A nanobody against the RelE toxin

A phenylalanine sits on a strand near the N-terminus of the addiction module toxin RelE from Bacteroidota, in a site that continues across neighboring helices. We follow a nanobody against this site through a series of substitutions. The structures and outcomes all come from computation, so real binding may differ.

Target: MSYNVFVVPQFKKELKKLAKKYPSIKDDFTAFIKTIELNPKQGISLGNNCYKVRIAIQSKGKGKRGGARIITHFLVDKATVFLLSIYDKSSKNNLSKQELIELLKDIPD

Starting nanobody: QVQLQESGGGLVQAGGSLRLSCAASGNTSSLYEMGWYRQAPGKEREFVAAINRNGSTIYADSVKGRFTISRDNAKNTVYLQMNSLKPEDTAVYYCASGAGFYWGQGTQVTVSS

Predicted complex (target, then binder):
Amino acid sequence: MSYNVFVVPQFKKELKKLAKKYPSIKDDFTAFIKTIELNPKQGISLGNNCYKVRIAIQSKGKGKRGGARIITHFLVDKATVFLLSIYDKSSKNNLSKQELIELLKDIPD
Amino acid sequence: QVQLQESGGGLVQAGGSLRLSCAASGNTSSLYEMGWYRQAPGKEREFVAAINRNGSTIYADSVKGRFTISRDNAKNTVYLQMNSLKPEDTAVYYCASGAGFYWGQGTQVTVSS
């Protein structure tokens, strides 16, 4: 069973910025997509059906702990995962509750 | 690599219809989502509609009920059927995929009253 994956506009902007900095990001993200389609609840729960997933940035060379974070939201009744935000660990460590609430506003109805 | 090519834009009177096409070529097996965005002069690019490879769709509130996104996997083409067009729909419409790694060059849609 695979789940529907959508990417919100803010995520697209953030991913483009990371791709300019790290040449491997497109491949790293493509690999992540395959995993999230099969396991939408991966990562650490943030509440509100949101998760934080660690992914390695191969061109950065720091493993998953030193890589990027992807914020997801899982809609159980629609078998759908939204990718809300992606950021480099070096530029941000934790996401606040208010930031999470603002990200959820980007999900189309 | 993936290339996206939009077509179908043009001039249409309010209340009319247009159908946009976005043909994808190259390594299309990596495309899990394709969508449409639009940008009016002096405004930021805004989301219009998207379709997942499983056929699920999402729409911006401003176009819900008037626009329909669909996909022909055999042709690697996504369509945007735009009905009941309004002058506010005037914009350059862009096809996008691969989480924003791939964008077309855009097609102009102009709705006159």

Numbering runs sequentially along each chain, without an antibody scheme. That phenylalanine is the target's F6, in a strand stretch from N4 to V7. The nanobody's CDR2 lies along this strand, while CDR1 and CDR3 reach the helices. Every substitution is in the binder, and each step starts from the best design so far.

Step 1. N54R replaces a CDR2 asparagine that hydrogen-bonds to the target's N4. For this variant, binding is predicted to deteriorate. The complex cannot be placed with confidence, so there are no new contacts to read. A long, charged arginine may be a poor stand-in for a short amide here. The starting design stays.

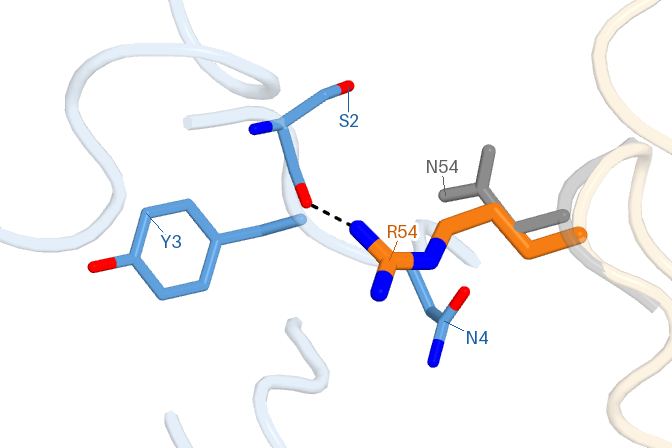
N54R beside the target's S2, Y3 and N4, with the old side chain gray, the new one orange and target residues blue. The close-ups each come from a single predicted structure, whose polar contacts are dashed; the text goes by what most predictions agree on, which may be fewer bonds.

Step 2. T28I changes a CDR1 residue with no consistent target contact, and R53S changes the CDR2 arginine that forms a salt bridge with the target's E37. Think of the pair as a predicted downgrade, and neither is kept. The binding geometry becomes uncertain. Serine cannot supply the charge pairing, a plausible cost, though the two substitutions cannot be separated.

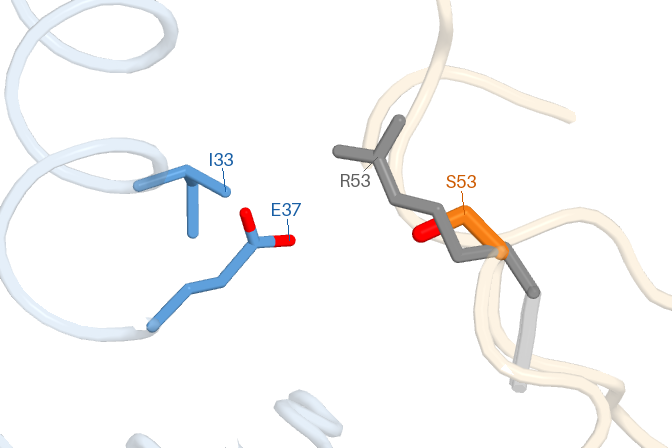
R53S with the target's I33 and E37.

Step 3. A50T enlarges a CDR2 alanine resting against the target's F6. Against the best design so far, it is predicted to make a poorer binder, so alanine stays. No dependable arrangement emerges. Threonine's branched side chain may be hard to accommodate in this version of the loop, but there are no contacts to confirm that.

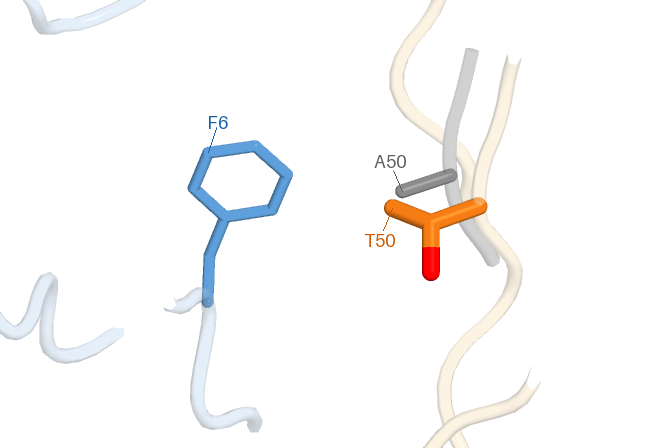
A50T next to the target's F6.

Step 4. S56D replaces a CDR2 serine that hydrogen-bonds to the target's N4 and lies against both N4 and F6. Given this substitution, the nanobody is expected to bind far worse, and it is dropped. Its position on the target is unresolved. A carboxylate is costly to strip of water, and the neighboring aromatic ring would offer little compensation.

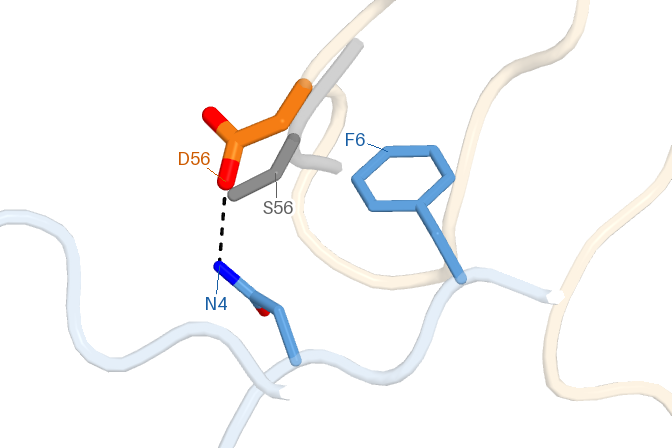
S56D with the target's N4 and F6.

Step 5. I51V shortens a CDR2 residue that only grazes the target's F6, and S56G removes the serine side chain from beside N4 and F6. The predicted verdict is favorable, and both are carried forward. V51 still just grazes F6, while G56 hydrogen-bonds to N4 through its backbone. The binder's N54 trades its bond to N4 for one to the backbone of the target's Y3. In the framework, Y37 loses its packing against the target's K12, and D61 no longer sits near the like-charged target residue D109. Glycine may let the loop settle closer to the strand, although this step alone cannot assign the credit.

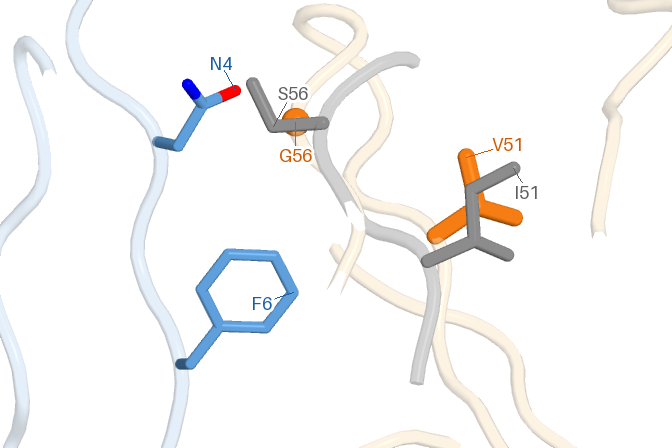
S56G and I51V with the target's N4 and F6.

Step 6. N52Q lengthens a CDR2 asparagine that nestles against the target's N4 and F6 and hydrogen-bonds to the backbone of V5. Predicted binding deteriorates sharply, so asparagine stays. The variant has no reliable placement. The amide is conserved, but an extra methylene probably carries it past its partner; a bond to backbone leaves little room for adjustment.

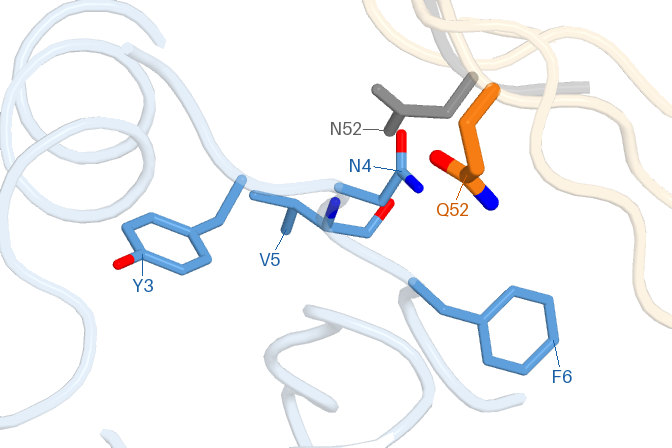
N52Q along the target's Y3, N4, V5 and F6.

Step 7. F101L changes the CDR3 phenylalanine that lies against L15, A19 and K26 in the target's helices. Think of it as a large downgrade in predicted binding, and it is not kept. The model cannot settle on a complex. Leucine is still hydrophobic, which suggests that this patch needs the reach and flat face of a ring.

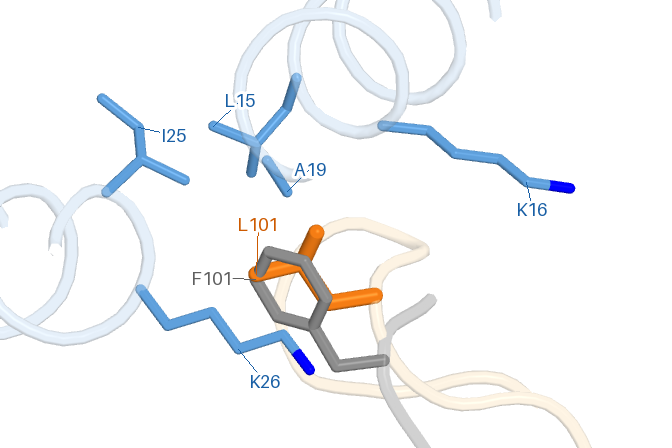
F101L among the target's L15, K16, A19, I25 and K26.

Step 8. F101E puts a carboxylate in place of that same ring against the target's L15, A19 and K26. This is predicted to leave a far poorer binder than the best design so far, and F101 stays. Again the docking is uncertain. Nearby lysines might seem to invite an acid, but glutamate, like leucine, presumably fails to cover the nonpolar surface.

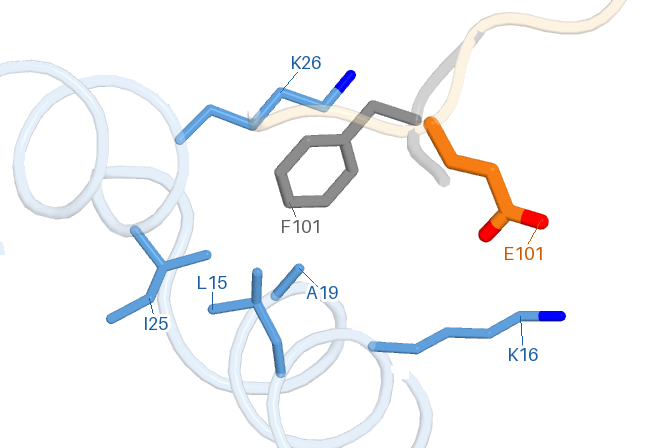
F101E laid onto the earlier design's pose, with the target's L15, K16, A19, I25 and K26.

Step 9. Y32I replaces the CDR1 tyrosine that contacts the target's V5, F29 and I33, where strand meets helix. With this substitution, the nanobody is expected to bind worse, and it is set aside. I32 retains only the contact with I33. The shorter, branched side chain apparently cannot span this hydrophobic patch.

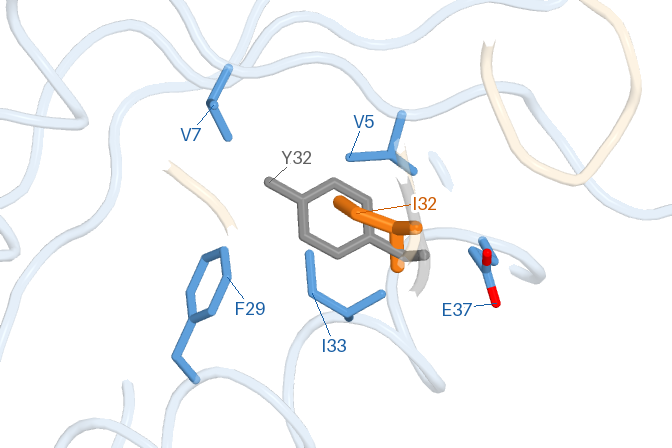
Y32I with the target's V5, V7, F29, I33 and E37.

Step 10. G98Y adds a large ring to CDR3, at a glycine that only brushes the target's V7 and K12. The computed verdict is strongly unfavorable, so glycine stays. No trustworthy complex results. There may be no room for tyrosine, or the loop may need a backbone conformation that glycine adopts more easily.

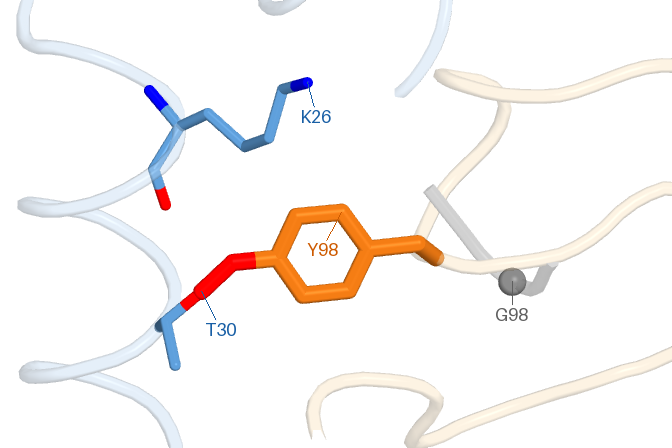
G98Y with the target's K26 and T30.

Step 11. Y32F removes the hydroxyl from the tyrosine lying against the target's V5, F29 and I33. For this variant, binding is predicted to improve, and it becomes the best design so far. F32 keeps those contacts and adds the target's V7. Taken with step 9, this suggests that the patch wants an aromatic ring's reach without a polar tip.

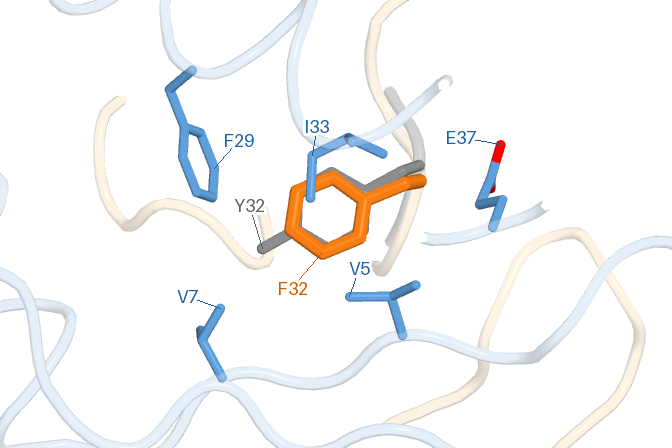
Y32F with the target's V5, V7, F29, I33 and E37.

Step 12. R53N replaces the arginine paired with the target's E37, and G55D replaces a CDR2 glycine in slight contact with N4. Together they count as a predicted downgrade and are discarded. N53 only brushes E37, D55 has no consistent partner, and the binder's D61 again approaches the target's D109. Losing the salt bridge probably hurts, as suspected in step 2, but again arginine is not changed alone.

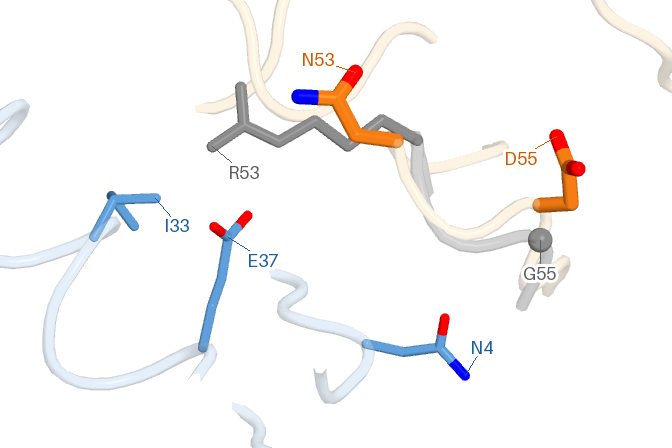
R53N and G55D with the target's N4, I33 and E37.

Step 13. N52Y replaces the asparagine bonded to the target's V5 backbone, and T57V changes a CDR2 threonine that skims F6. The pair is predicted to make a much poorer binder, and neither is kept. Y52 lies against N4, V5 and F6 without the hydrogen bond, and V57 makes no lasting contact. The binder's A99 gains contact with V7, but its E33 loses both F6 and a bond to the V7 backbone, and its N54 leaves S2. The bulky ring may disturb the fit along the strand, consistent with step 6, though T57V could contribute.

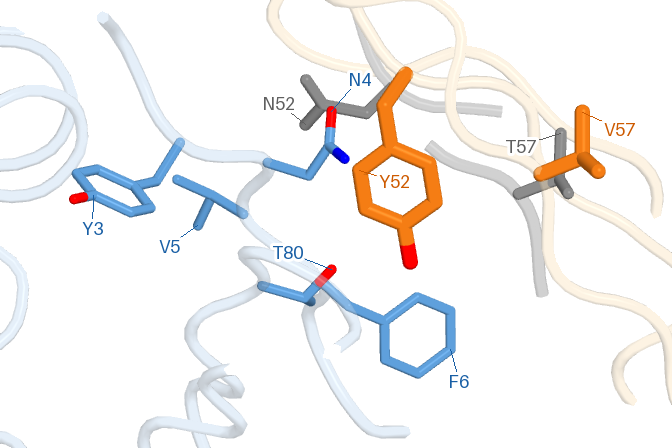
N52Y and T57V with the target's Y3, N4, V5, F6 and T80.

Step 14. A50T again changes the alanine against the target's F6, now in a binder carrying F32, V51 and G56. Given this substitution, the nanobody is expected to bind better, and it is carried forward. T50 contacts F6 just as alanine does, so the contacts do not explain the gain. The contrast with step 3 suggests that the intervening changes let the larger side chain fit. A substitution's effect can depend on the rest of the design.

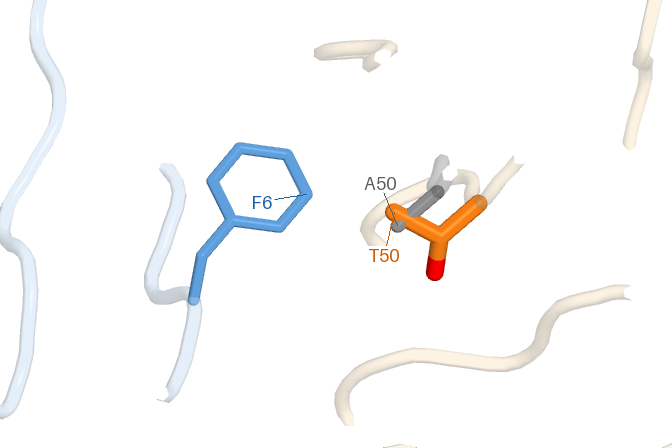
A50T against the target's F6.

Step 15. S30L enlarges a CDR1 serine that grazes the target's T30, while T50A restores alanine against F6. The predicted verdict is unfavorable, so S30 and T50 stay. L30 reaches the target's K26, F29 and T30, and A50 still meets F6. The binder's E33 gains a salt bridge with K12 and its A99 contacts V7, but its N54 loses a hydrogen bond to E37. More contacts need not mean a better design. Undoing step 14 may account for the decline, leaving leucine's own effect unknown.

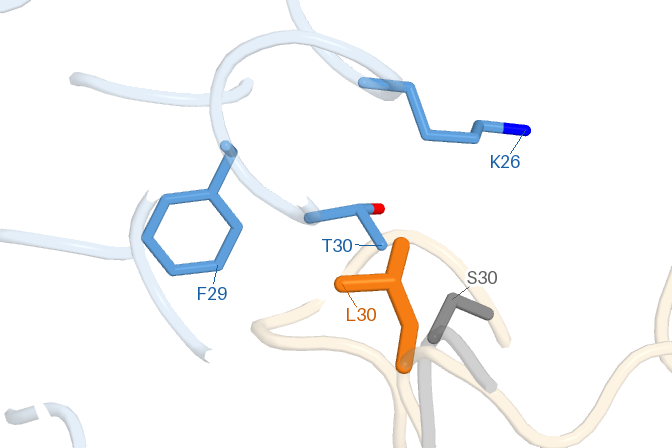
S30L with the target's K26, F29 and T30.

Step 16. T50Y puts a ring at the position facing the target's F6. N54T replaces an asparagine that by now lies along the target's S2, Y3 and N4 and hydrogen-bonds to both the Y3 backbone and E37. Predicted binding deteriorates greatly, and both are dropped. Y50 still meets F6, but T54 offers only a bond to N4, and the binder's E33 loses F6 and the V7 backbone. Crowding by tyrosine and loss of the asparagine's network are both plausible causes.

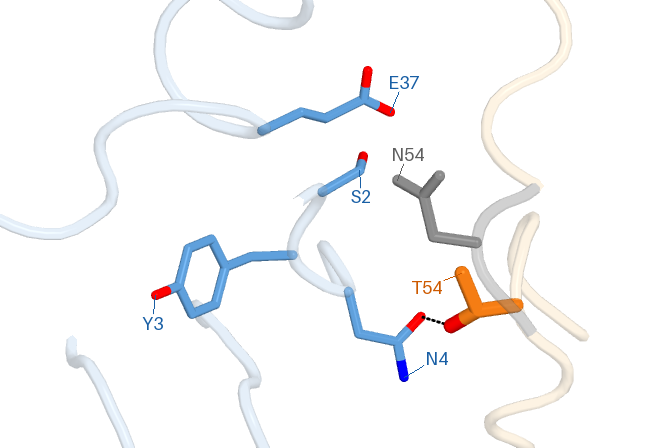
N54T with the target's S2, Y3, N4 and E37.

Step 17. F32I replaces the ring against the target's V5, V7, F29 and I33, and G55Y replaces a glycine whose backbone now bonds to N4. Think of the pair as a major predicted downgrade, with neither retained. I32 holds F29 and I33 but loses the strand valines, Y55 merely brushes N4, and the binder's N54 leaves S2. Isoleucine seems to fall short as in step 9, and tyrosine may also distort the CDR2 turn.

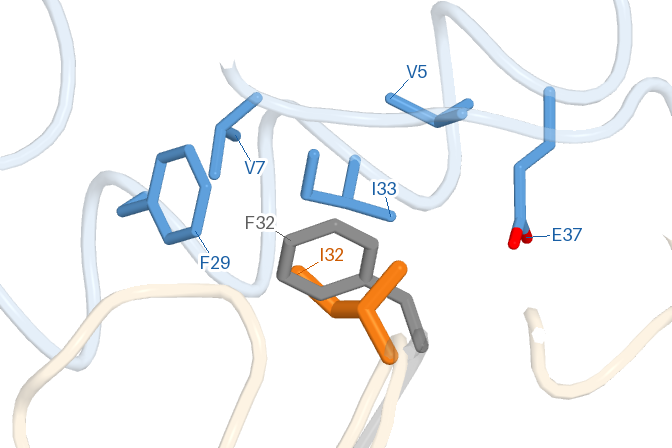
F32I with the target's V5, V7, F29, I33 and E37.

Step 18. G56S restores serine where glycine's backbone bonds to the target's N4. Against the best design so far, it is predicted to make a poorer binder, so glycine stays. S56 lies against N4 and F6 without that bond. The binder's N52 trades the V5 backbone for N4, while its N54 gives up the E37 bond and its packing against S2, bonding instead to N4 and the S2 backbone. This isolates position 56 and suggests that even a small side chain shifts the loop's hydrogen bonds.

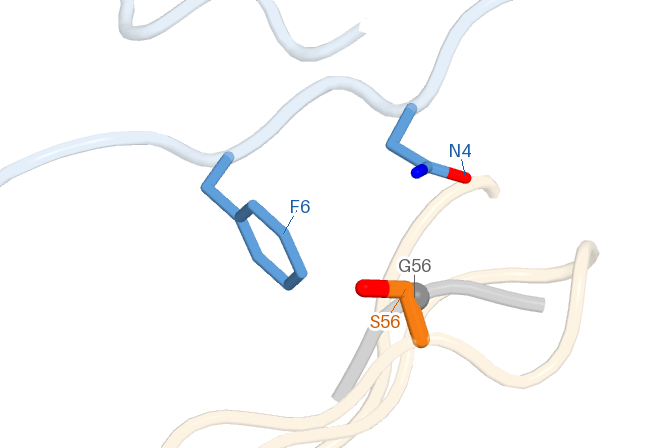
G56S with the target's N4 and F6.

Step 19. G56L places a larger, hydrophobic side chain at that same glycine beside the target's N4. With it, the nanobody is expected to bind worse, and it is not kept. L56 contacts N4 and F6, and the binder's N52 and N54 rearrange much as with serine, losing their bonds to the V5 and Y3 backbones respectively. Since aspartate, serine and leucine all fare worse than the designs they modify, the likely preference is for no side chain at all.

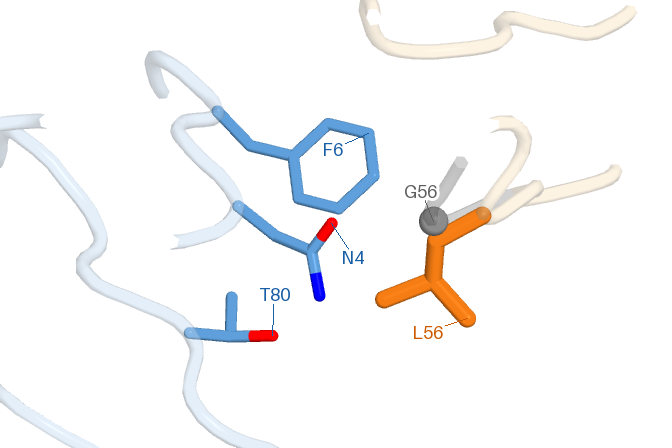
G56L with the target's N4, F6 and T80.

The best design overall is the one from step 14, carrying Y32F, A50T, I51V and S56G. It is predicted to bind far better than the starting nanobody, and its interface is modelled with confidence.

Final nanobody: QVQLQESGGGLVQAGGSLRLSCAASGNTSSLFEMGWYRQAPGKEREFVATVNRNGGTIYADSVKGRFTISRDNAKNTVYLQMNSLKPEDTAVYYCASGAGFYWGQGTQVTVSS

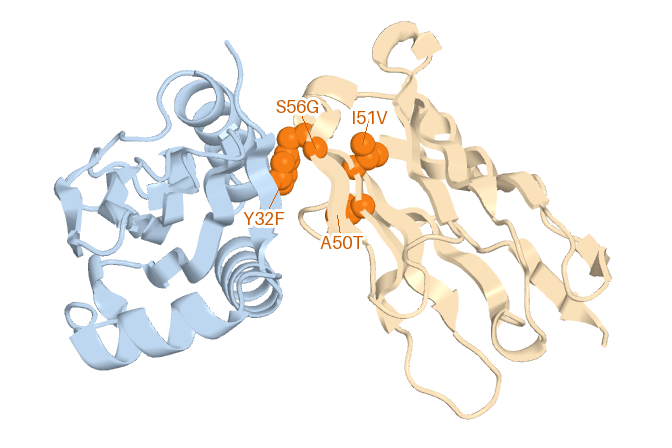
The final complex, with the target pale blue, the binder pale orange and side chains that differ from the start as orange spheres.

The predictions favor a binder that fits closely along the target's N-terminal strand. In CDR2, that means asparagine at 52 to reach the V5 backbone, asparagine at 54 to link the Y3 backbone and E37, and glycines at 55 and 56 bonding to N4 through their own backbones. The binder's E33, T50 and I58 surround the target's F6, with threonine favored only in the later background. Arginine at 53 complements the target's E37, although its contribution is never isolated.

The hydrophobic patches favor phenylalanine: binder position 32 against the target's V5, V7, F29 and I33, and position 101 against L15, A19 and K26. The predictions argue against trading either ring for an aliphatic side chain, putting an acid at 101, lengthening residue 52, or placing arginine at 54, tyrosine at 98 or a side chain at 56. Along this strand, they favor well-placed backbone hydrogen bonds over added bulk.